Scientist: A phenylalanine sits in a loop near the N terminus of our target, a helix-turn-helix domain-containing protein from Flavobacteriales. The target sequence is: MMIEFISITERIQYIIDNQYNENQKKFAESIGFSPQVVSNIVSGRKSKPSFDVLNAIISTNDDINARWLLTGKGEILKQEQPKQEVANIDYKEKYYKALEKNTELHERIDALQQKLLDSASNMEDNMNRSVG

The starting antibody Fv, numbered sequentially along each chain, is: VH: EVQLVQSGAEVKKPGASVKVSCKASGYKFKYYPIHWVRQAPGQGLEWIGGIKPRFGEAFYRRKFQGRVTMTADTSTSTVYMELSSLRSEDTAVYYCARVAPVGNALDYWGQGTLVTVSS VL: DVQVTQSPSSLSASVGDRVTITCRSSESIDPDDPYSFLSWYLHKPGKAPQLLIYEISNRASGVPDRFSGSGSGTDFTLTISSLQPEDFATYYCQQTTPNSLTFGQGTKVEIK

Co-folded model of the target and the binder:
Amino acid sequence: MMIEFISITERIQYIIDNQYNENQKKFAESIGFSPQVVSNIVSGRKSKPSFDVLNAIISTNDDINARWLLTGKGEILKQEQPKQEVANIDYKEKYYKALEKNTELHERIDALQQKLLDSASNMEDNMNRSVG
Amino acid sequence: EVQLVQSGAEVKKPGASVKVSCKASGYKFKYYPIHWVRQAPGQGLEWIGGIKPRFGEAFYRRKFQGRVTMTADTSTSTVYMELSSLRSEDTAVYYCARVAPVGNALDYWGQGTLVTVSS
Amino acid sequence: DVQVTQSPSSLSASVGDRVTITCRSSESIDPDDPYSFLSWYLHKPGKAPQLLIYEISNRASGVPDRFSGSGSGTDFTLTISSLQPEDFATYYCQQTTPNSLTFGQGTKVEIK
């Protein structure tokens, strides 16, 4: 099972709770997206946010450290932020790299789970053949 | 101030179950995962699993899968860890700890709960 | 799964000594990987573990300047620049990955 201690979903929820007094609808309206888009990310399907959504969050909440939001690293509130042009390019690449890693880890977990199922089946077959 | 206060020491026989509580205060409980870590005598720290209290999502180290259950009660800001089919090697001090939003480190720890499993 | 190995298992030192503890991960840690984190903890008998360092090199709140962390790839180091009486303890590195939270075996720092 993949373990996501504090994922991008939890970091977005943290912003909603601390900046918008737990009001998902107000948050969604502030960033220019539907409440359903936000709900899909933070509660229901836990959908991965698009870069457009993330950029809107960062632009609307200018005290939030983009690196923390995208990676969980660094302080939550920005004290020194890179210039927007450089930051946008770097953070977009970091975000898609993280998504790619997440997909790879899920595939590895699925493969390991299949190996365990195959091993259990082989053990049952071997036990059944031991009568002799 | 952030505090995690655990239930008291337990003495159990092999085959029994134990349920340890961890009551949180001083922060917004439902938004921070709580992990359980134990230390057997003469051994190092061993991670057991954790829980995200908001939706009760629990995740367990494979070694403990099937024997451990973690639950959360947001109305009392309390998480519980229940370990069943106890063996003598489960004798340990059990800690709950909060996951920080930065660095995914365990920034605040409970005082520990000694669980002794003996015949 | 990622394995984390500390060395030494124990060491003896005097107050004022510089102490270095190493932690090796079985897989290289990509500094841009948002799912892999490395932390250091101090643990004294009868007390809860205490976070010292998060994200390889950042001191936790209230941790004295004599503690520092460094490293990259598979190799990480906790350094105590001038050992104090309260620093005699067991130290653990800990790596978080998407699949697990793994502690090293611990390094006991004893008074010489």
């Amino acid at each position: 099972m993949m373990i996501e201690f504090i994922s991008i979903t939890e970091r977005i929820q943290y912003i909603i709770d601390n900046q918008y007094n737990e009001n998902q609808k107000k948050f969604a309206e502030s960033i220019g997206f539907s409440p359903q888009v936000v709900s899909n990310i933070v509660s229901g399907r836990k959908s991965k946010p698009s870069f457009d959504v993330l950029n809107a969050i960062i632009s609307t909440n200018d005290d939030i450290n983009a690196r923390w939001l995208l990676t969980g690293k660094g302080e939550i509130l920005k004290q020194e932020q890179p210039k927007q042009e450089v930051a946008n390019i770097d953070y977009k690449e970091k975000y898609y790299k993280a998504l790619e890693k997440n997909t790879e880890l899920h595939e590895r977990i699925d493969a390991l789970q299949q190996k365990l199922l195959d091993s259990a089946s082989n053990m049952e077959d071997n036990m059944n053949r031991s009568v002799g | 101030e952030v505090q995690l206060v655990q239930s008291g020491a337990e003495v159990k026989k092999p085959g029994a179950s134990v349920k340890v509580s961890c009551k949180a205060s001083g922060y917004k409980f439902k938004y921070y995962p709580i992990h359980w870590v134990r230390q057997a005598p003469g051994q190092g720290l061993e991670w057991i699993g954790g829980i995200k209290p908001r939706f009760g999502e629990a995740f367990y180290r494979r070694k403990f899968q099937g024997r451990v259950t973690m639950t959360a009660d947001t109305s009392t800001s309390t998480v519980y860890m229940e370990l069943s089919s106890l063996r003598s090697e489960d004798t340990a001090v059990y800690y709950c700890a909060r996951v920080a939003p930065v660095g995914n480190a365990l920034d605040y720890w409970g005082q520990g709960t000694l669980v002794t499993v003996s015949s | 799964d990622v394995q984390v190995t500390q060395s030494p298992s124990s060491l003896s030192a005097s107050v004022g000594d510089r102490v270095t503890i190493t932690c090796r991960s079985s897989e290289s840690i990509d500094p841009d990987d948002p799912y892999s984190f490395l932390s250091w903890y101090l643990h004294k008998p009868g007390k809860a573990p205490q976070l010292l360092i998060y994200e390889i090199s950042n001191r936790a709140s209230g941790v004295p300047d004599r503690f520092s962390g460094s490293g990259s790839g598979t190799d990480f180091t906790l350094t105590i620049s001038s050992l104090q009486p309260e620093d005699f303890a067991t130290y653990y590195c800990q790596q978080t990955t998407p699949n697990s939270l793994t502690f090293g075996q611990g390094t006991k720092v004893e008074i010489k």

Colleague: Every structure and binding outcome here is computed, not measured. The starting design has no reliable placement on the target.

Scientist: The first trial combines F to V at VH position 55, E to W at VL position 55 and L to I at VL position 101, in CDR-H2, CDR-L2 and CDR-L3. None has established contacts. Is the combination neutral for binding?

Colleague: No, it's predicted to be detrimental, so the starting design stays. The placement remains uncertain, leaving no contacts to explain the result.

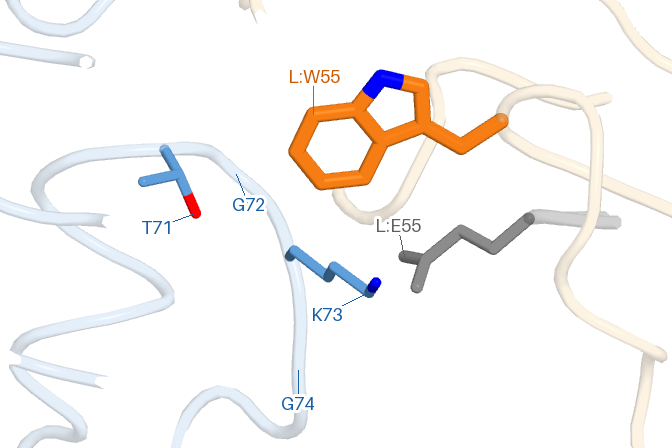
E to W at VL position 55 near target T71, G72, K73 and G74, with the old side chain gray, the new one orange and target residues blue. Only one of the repeated predictions is pictured each time, with dashes for its possible hydrogen bonds; the text counts only contacts that most of the models share.

Scientist: Consider Y to L at VH position 32, in CDR-H1, again without established contacts. Does it raise, lower or preserve binding?

Colleague: It raises predicted binding, giving the best design so far. The antibody now settles into a definite pose, with VH L32 against target I6. The smaller, nonpolar leucine may fit this hydrophobic spot better than tyrosine.

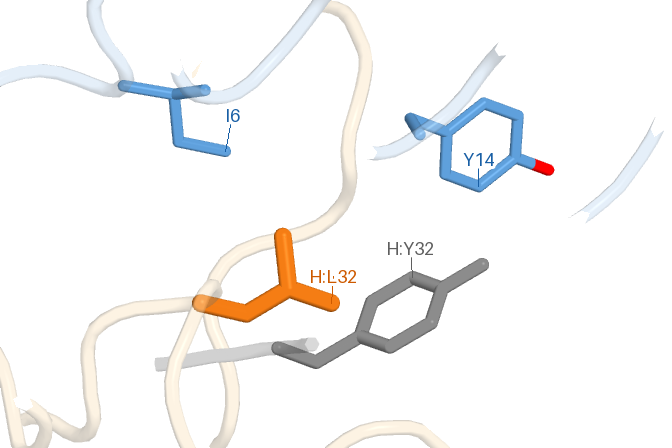
Y to L at VH position 32, with target I6 and Y14.

Scientist: In CDR-L1, the backbone of VL P31 hydrogen-bonds to target R67 and K73. Is binding enhanced by P to S at position 31?

Colleague: No, predicted binding is diminished, and proline stays. The pose becomes uncertain again. Serine has the same backbone carbonyl, so proline's advantage probably lies in holding the loop in shape.

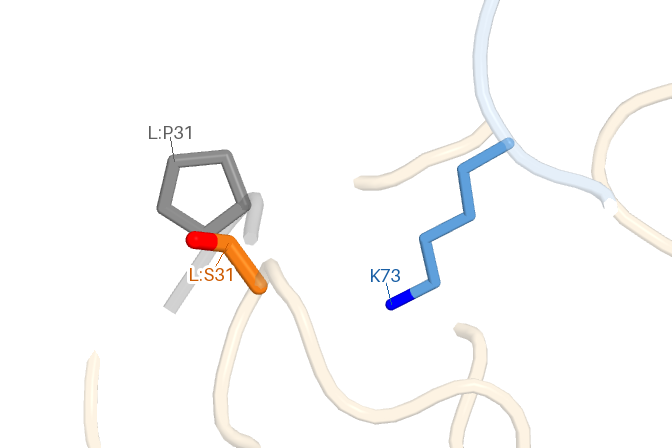
P to S at VL position 31, with target K73.

Scientist: VH F29, in CDR-H1, makes no consistent target contact. Does F to N at position 29 gain or lose affinity?

Colleague: It gains predicted affinity and is carried forward. VH N29 rests against target Y14 and hydrogen-bonds to target N18, suggesting that a small amide suits this partly polar helix face. Other contacts shift too. VH K28 trades its salt bridge with target E22 for a hydrogen bond to target N21, VH H35 meets target F5, and VH K52 bonds to the backbone of target E4.

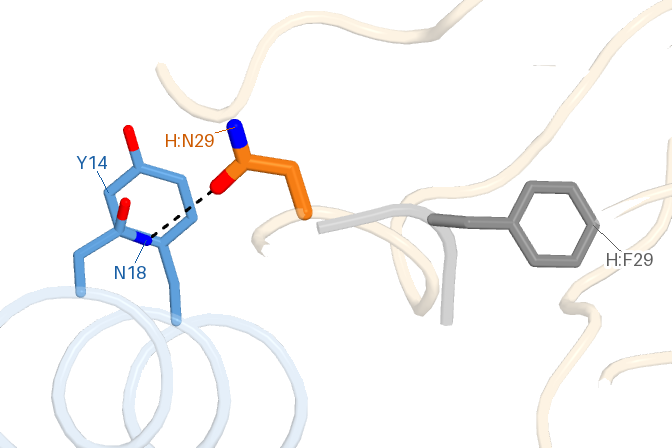
F to N at VH position 29, with target Y14 and N18 and the old binder overlaid on the new pose.

Scientist: VL N58, in CDR-L2, also lacks a steady partner. Give me a call on N to T at position 58: keep, cut or indifferent?

Colleague: Indifferent; predicted binding is flat, so asparagine stays. Threonine only grazes target E75, and the contacts gained elsewhere bring no clear benefit.

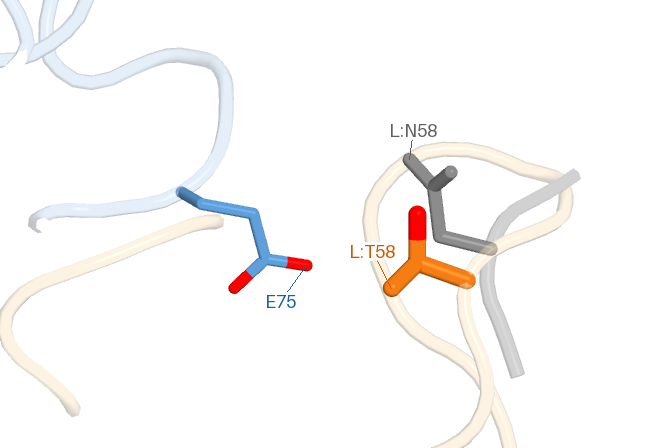
N to T at VL position 58, with target E75.

Scientist: Now take L back to Y at VH position 32, R to V at VH position 54 and T to V at VL position 97. VH L32 lies against target Y14, and VL T97 brushes target I3. VH R54, in CDR-H2, touches target V42 and hydrogen-bonds to its backbone and to target Q13. Can this set be regarded as beneficial?

Colleague: No, it is detrimental in the predictions and is dropped. VH Y32 only skims target Y14 and N18, VL V97 skims target F5, and VH V54 has no lasting contact. Valine lacks arginine's reach and hydrogen-bond donors, a plausible cost, but the trial doesn't separate the substitutions.

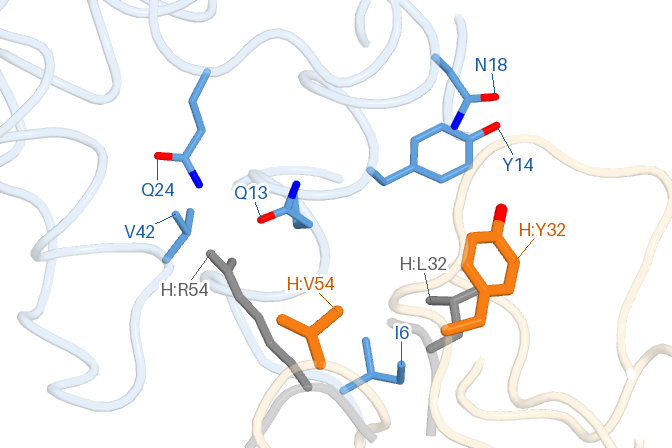
R to V at VH position 54 and L to Y at VH position 32, with target I6, Q13, Y14, N18 and V42.

Scientist: VH Y31, in CDR-H1, leans on target Q13. Is Y to P at position 31 a neutral change?

Colleague: No, it's detrimental to modelled binding, so tyrosine stays. Proline loses that contact, and VH R54 loses its hydrogen bond to target Q13. New contacts elsewhere, including a salt bridge from VH E57 to target K46, apparently don't compensate.

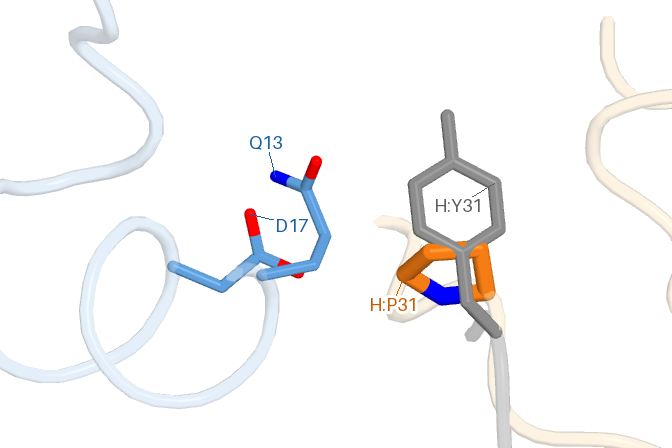
Y to P at VH position 31, with target Q13 and D17.

Scientist: Consider Y to G at VL position 35. This CDR-L1 tyrosine touches target E4, A98, K101 and N102, and hydrogen-bonds to the backbone of target A98. Does the substitution raise, lower or preserve binding?

Colleague: It preserves predicted binding, and the best design so far keeps tyrosine. Glycine holds none of those contacts, while VL F37 picks up target G72. The contacts don't readily explain this tolerance; a side chain can touch a lot and still add little overall.

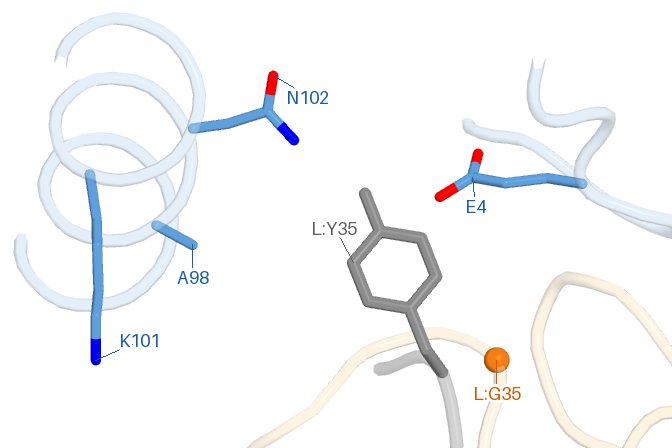
Y to G at VL position 35, with target E4, A98, K101 and N102.

Scientist: VL L101, in CDR-L3, sits against target F5. Is binding enhanced by L to M at position 101?

Colleague: Yes, computed binding is enhanced, and methionine is kept. It still meets target F5, and its flexible, unbranched chain may fit the ring better. VL Y35 also gains a hydrogen bond to target E4, while VL N99 replaces VL P98 in bonding to the backbone of target I3.

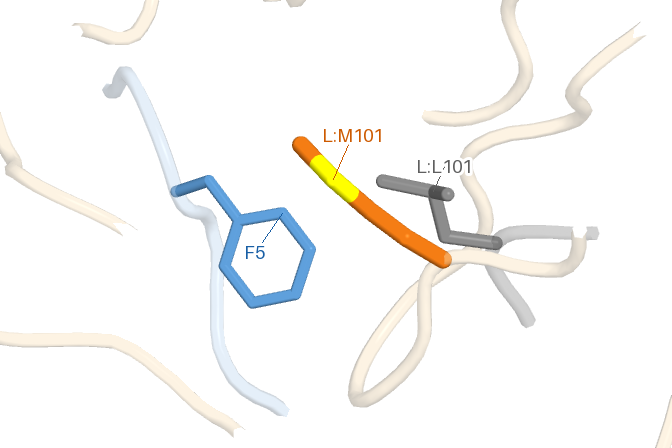
L to M at VL position 101, with target F5.

Scientist: VH K52, in CDR-H2, touches target F5, forms a salt bridge with target E10 and hydrogen-bonds to the backbone of target E4. Does K to S at position 52 gain or lose affinity against the best design so far?

Colleague: It loses predicted affinity, so lysine stays. Serine hydrogen-bonds to target E10 and touches target R45, but the salt bridge and backbone bond are gone. Lysine's length and positive charge probably both matter beside this acidic residue.

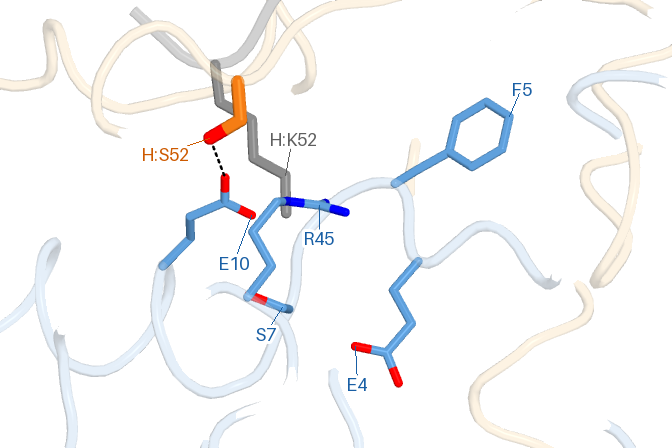
K to S at VH position 52, with target E4, F5, S7, E10 and R45.

Scientist: Suppose K to S at VH position 52 comes with P to E at VL position 31 and N to T at VL position 58. The lysine starts with those same contacts, the proline's backbone bonds to target K73, and the asparagine has no regular partner. Keep, cut or indifferent?

Colleague: Cut; predicted binding worsens. VL E31 keeps the backbone bond, VL T58 grazes target E75, and VH S52 again lacks the salt bridge. Since the serine is unfavorable alone, it may well account for this result.

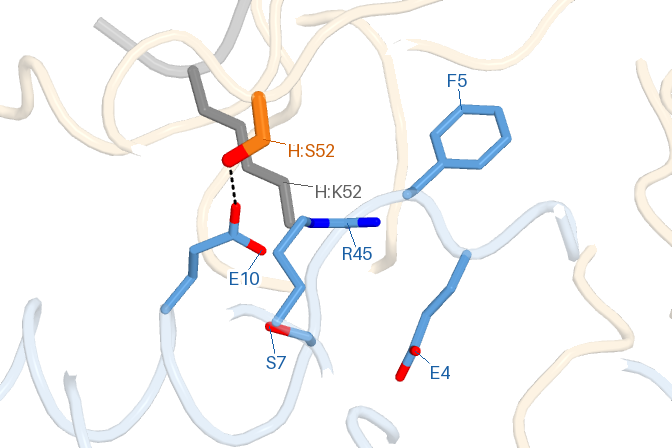
K to S at VH position 52 in the combined variant, with target E4, F5, S7, E10 and R45.

Scientist: With VL M101 in place, VL N58 still makes no steady contact. Can N to T at position 58 alone now be regarded as beneficial?

Colleague: No, it is predicted to be inconsequential and isn't adopted. Threonine finds no lasting partner either, consistent with a peripheral position. A salt bridge from VL D32 to target K94 disappears without evident cost.

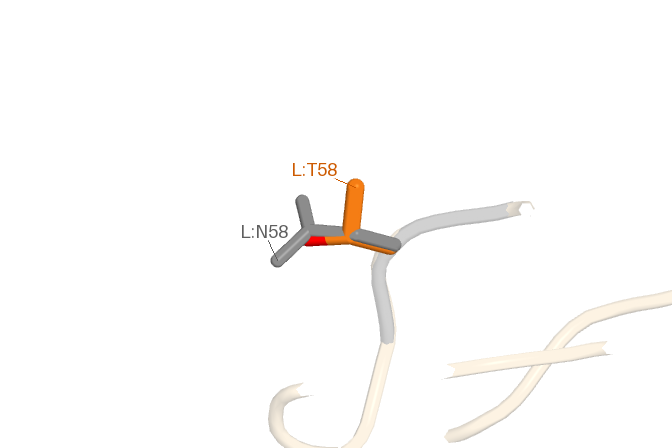
N to T at VL position 58, with the old binder overlaid on the new pose and no target residue near enough to draw.

Scientist: Take F to P at VH position 55, S to N at VL position 36 and S to G at VL position 100. VH F55 contacts target S43, the backbone of VL S36 bonds to target K73, and VL S100 brushes target F5. Is this combination neutral?

Colleague: No, it's predicted to be beneficial, and all three carry forward. VH P55 meets target G44, VL N36 keeps the backbone bond, and VL G100 lightly touches target I3 and F5. VH R54 gains packing against target V42, and VL P98 regains its backbone bond to target I3. Proline and glycine may adjust the loop shapes, but no single substitution can take the credit.

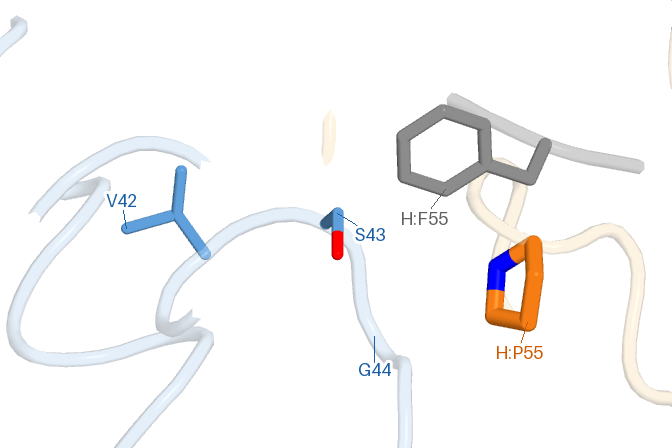
F to P at VH position 55, with target V42, S43 and G44.

Scientist: Consider Y to L at VH position 31, where tyrosine still leans on target Q13. Does it raise, lower or preserve binding?

Colleague: It lowers expected binding, so tyrosine remains. Leucine still touches target Q13, but VH R54 loses its packing against target V42. Both proline and leucine here disturb that arginine's contacts, so the aromatic ring may help position it.

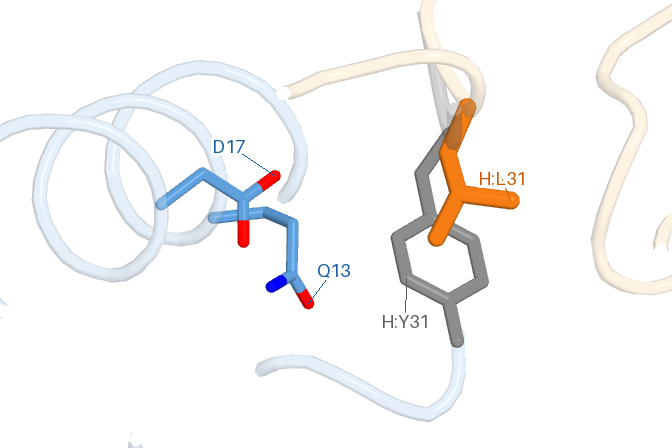
Y to L at VH position 31, with target Q13 and D17.

Scientist: VL P98, in CDR-L3, rests on target M2 and shares a backbone-to-backbone hydrogen bond with target I3. Is binding enhanced by P to E at position 98?

Colleague: Yes, predicted binding is enhanced, and glutamate is kept. It retains both contacts and reaches target L105. No salt bridge appears for it, so reach or backbone freedom may matter more than charge. Elsewhere, VL F37 and VL Y54 gain packing against target G72 and E75 respectively, while some VH packing on target F5 and I6 is lost.

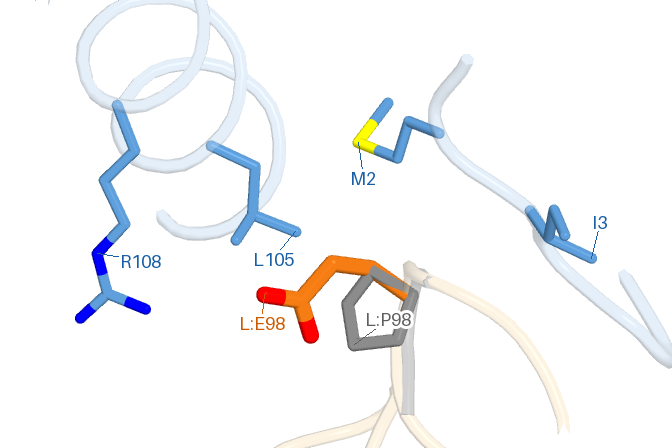
P to E at VL position 98, with target M2, I3, L105 and R108 and the old binder overlaid on the new pose.

Scientist: Which design is best overall?

Colleague: That one, with a confidently modelled interface and far better predicted binding than the start. It carries VH N29, L32 and P55, with VL N36, E98, G100 and M101. Its sequence is: VH: EVQLVQSGAEVKKPGASVKVSCKASGYKNKYLPIHWVRQAPGQGLEWIGGIKPRPGEAFYRRKFQGRVTMTADTSTSTVYMELSSLRSEDTAVYYCARVAPVGNALDYWGQGTLVTVSS VL: DVQVTQSPSSLSASVGDRVTITCRSSESIDPDDPYNFLSWYLHKPGKAPQLLIYEISNRASGVPDRFSGSGSGTDFTLTISSLQPEDFATYYCQQTTENGMTFGQGTKVEIK

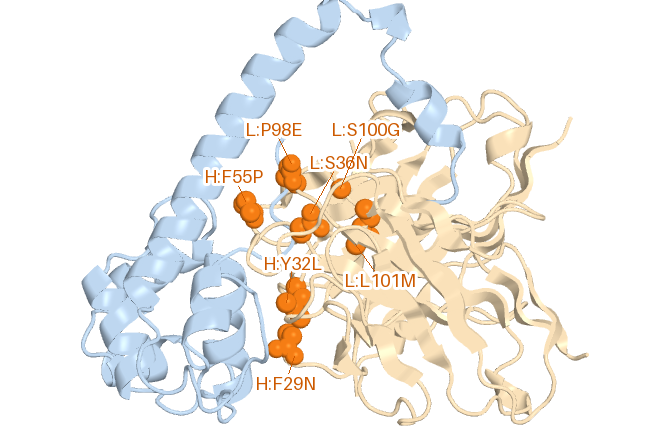
The final complex, with the target pale blue, the binder pale orange and side chains that differ from the start as orange spheres.

Scientist: So what does this target want from a binder?

Colleague: The predictions favor nonpolar packing around target F5 and I6, with methionine at VL 101 alongside VH P33 and VH V99. Beside target Y14 and N18, they favor leucine at VH 32 and a small amide at VH 29. Long, positive side chains suit VH 52, facing target E10, and probably VH 54, facing target Q13 and V42, with tyrosine nearby at VH 31. They also favor proline at VL 31, by target K73, and glutamate at VL 98, reaching target M2 and L105. VL 35 and VL 58 tolerate the substitutions tried. The changes to avoid, on these predictions, are serine at VH 52 or VL 31, proline or leucine at VH 31, and a return to aromatic rings at VH 29 or VH 32.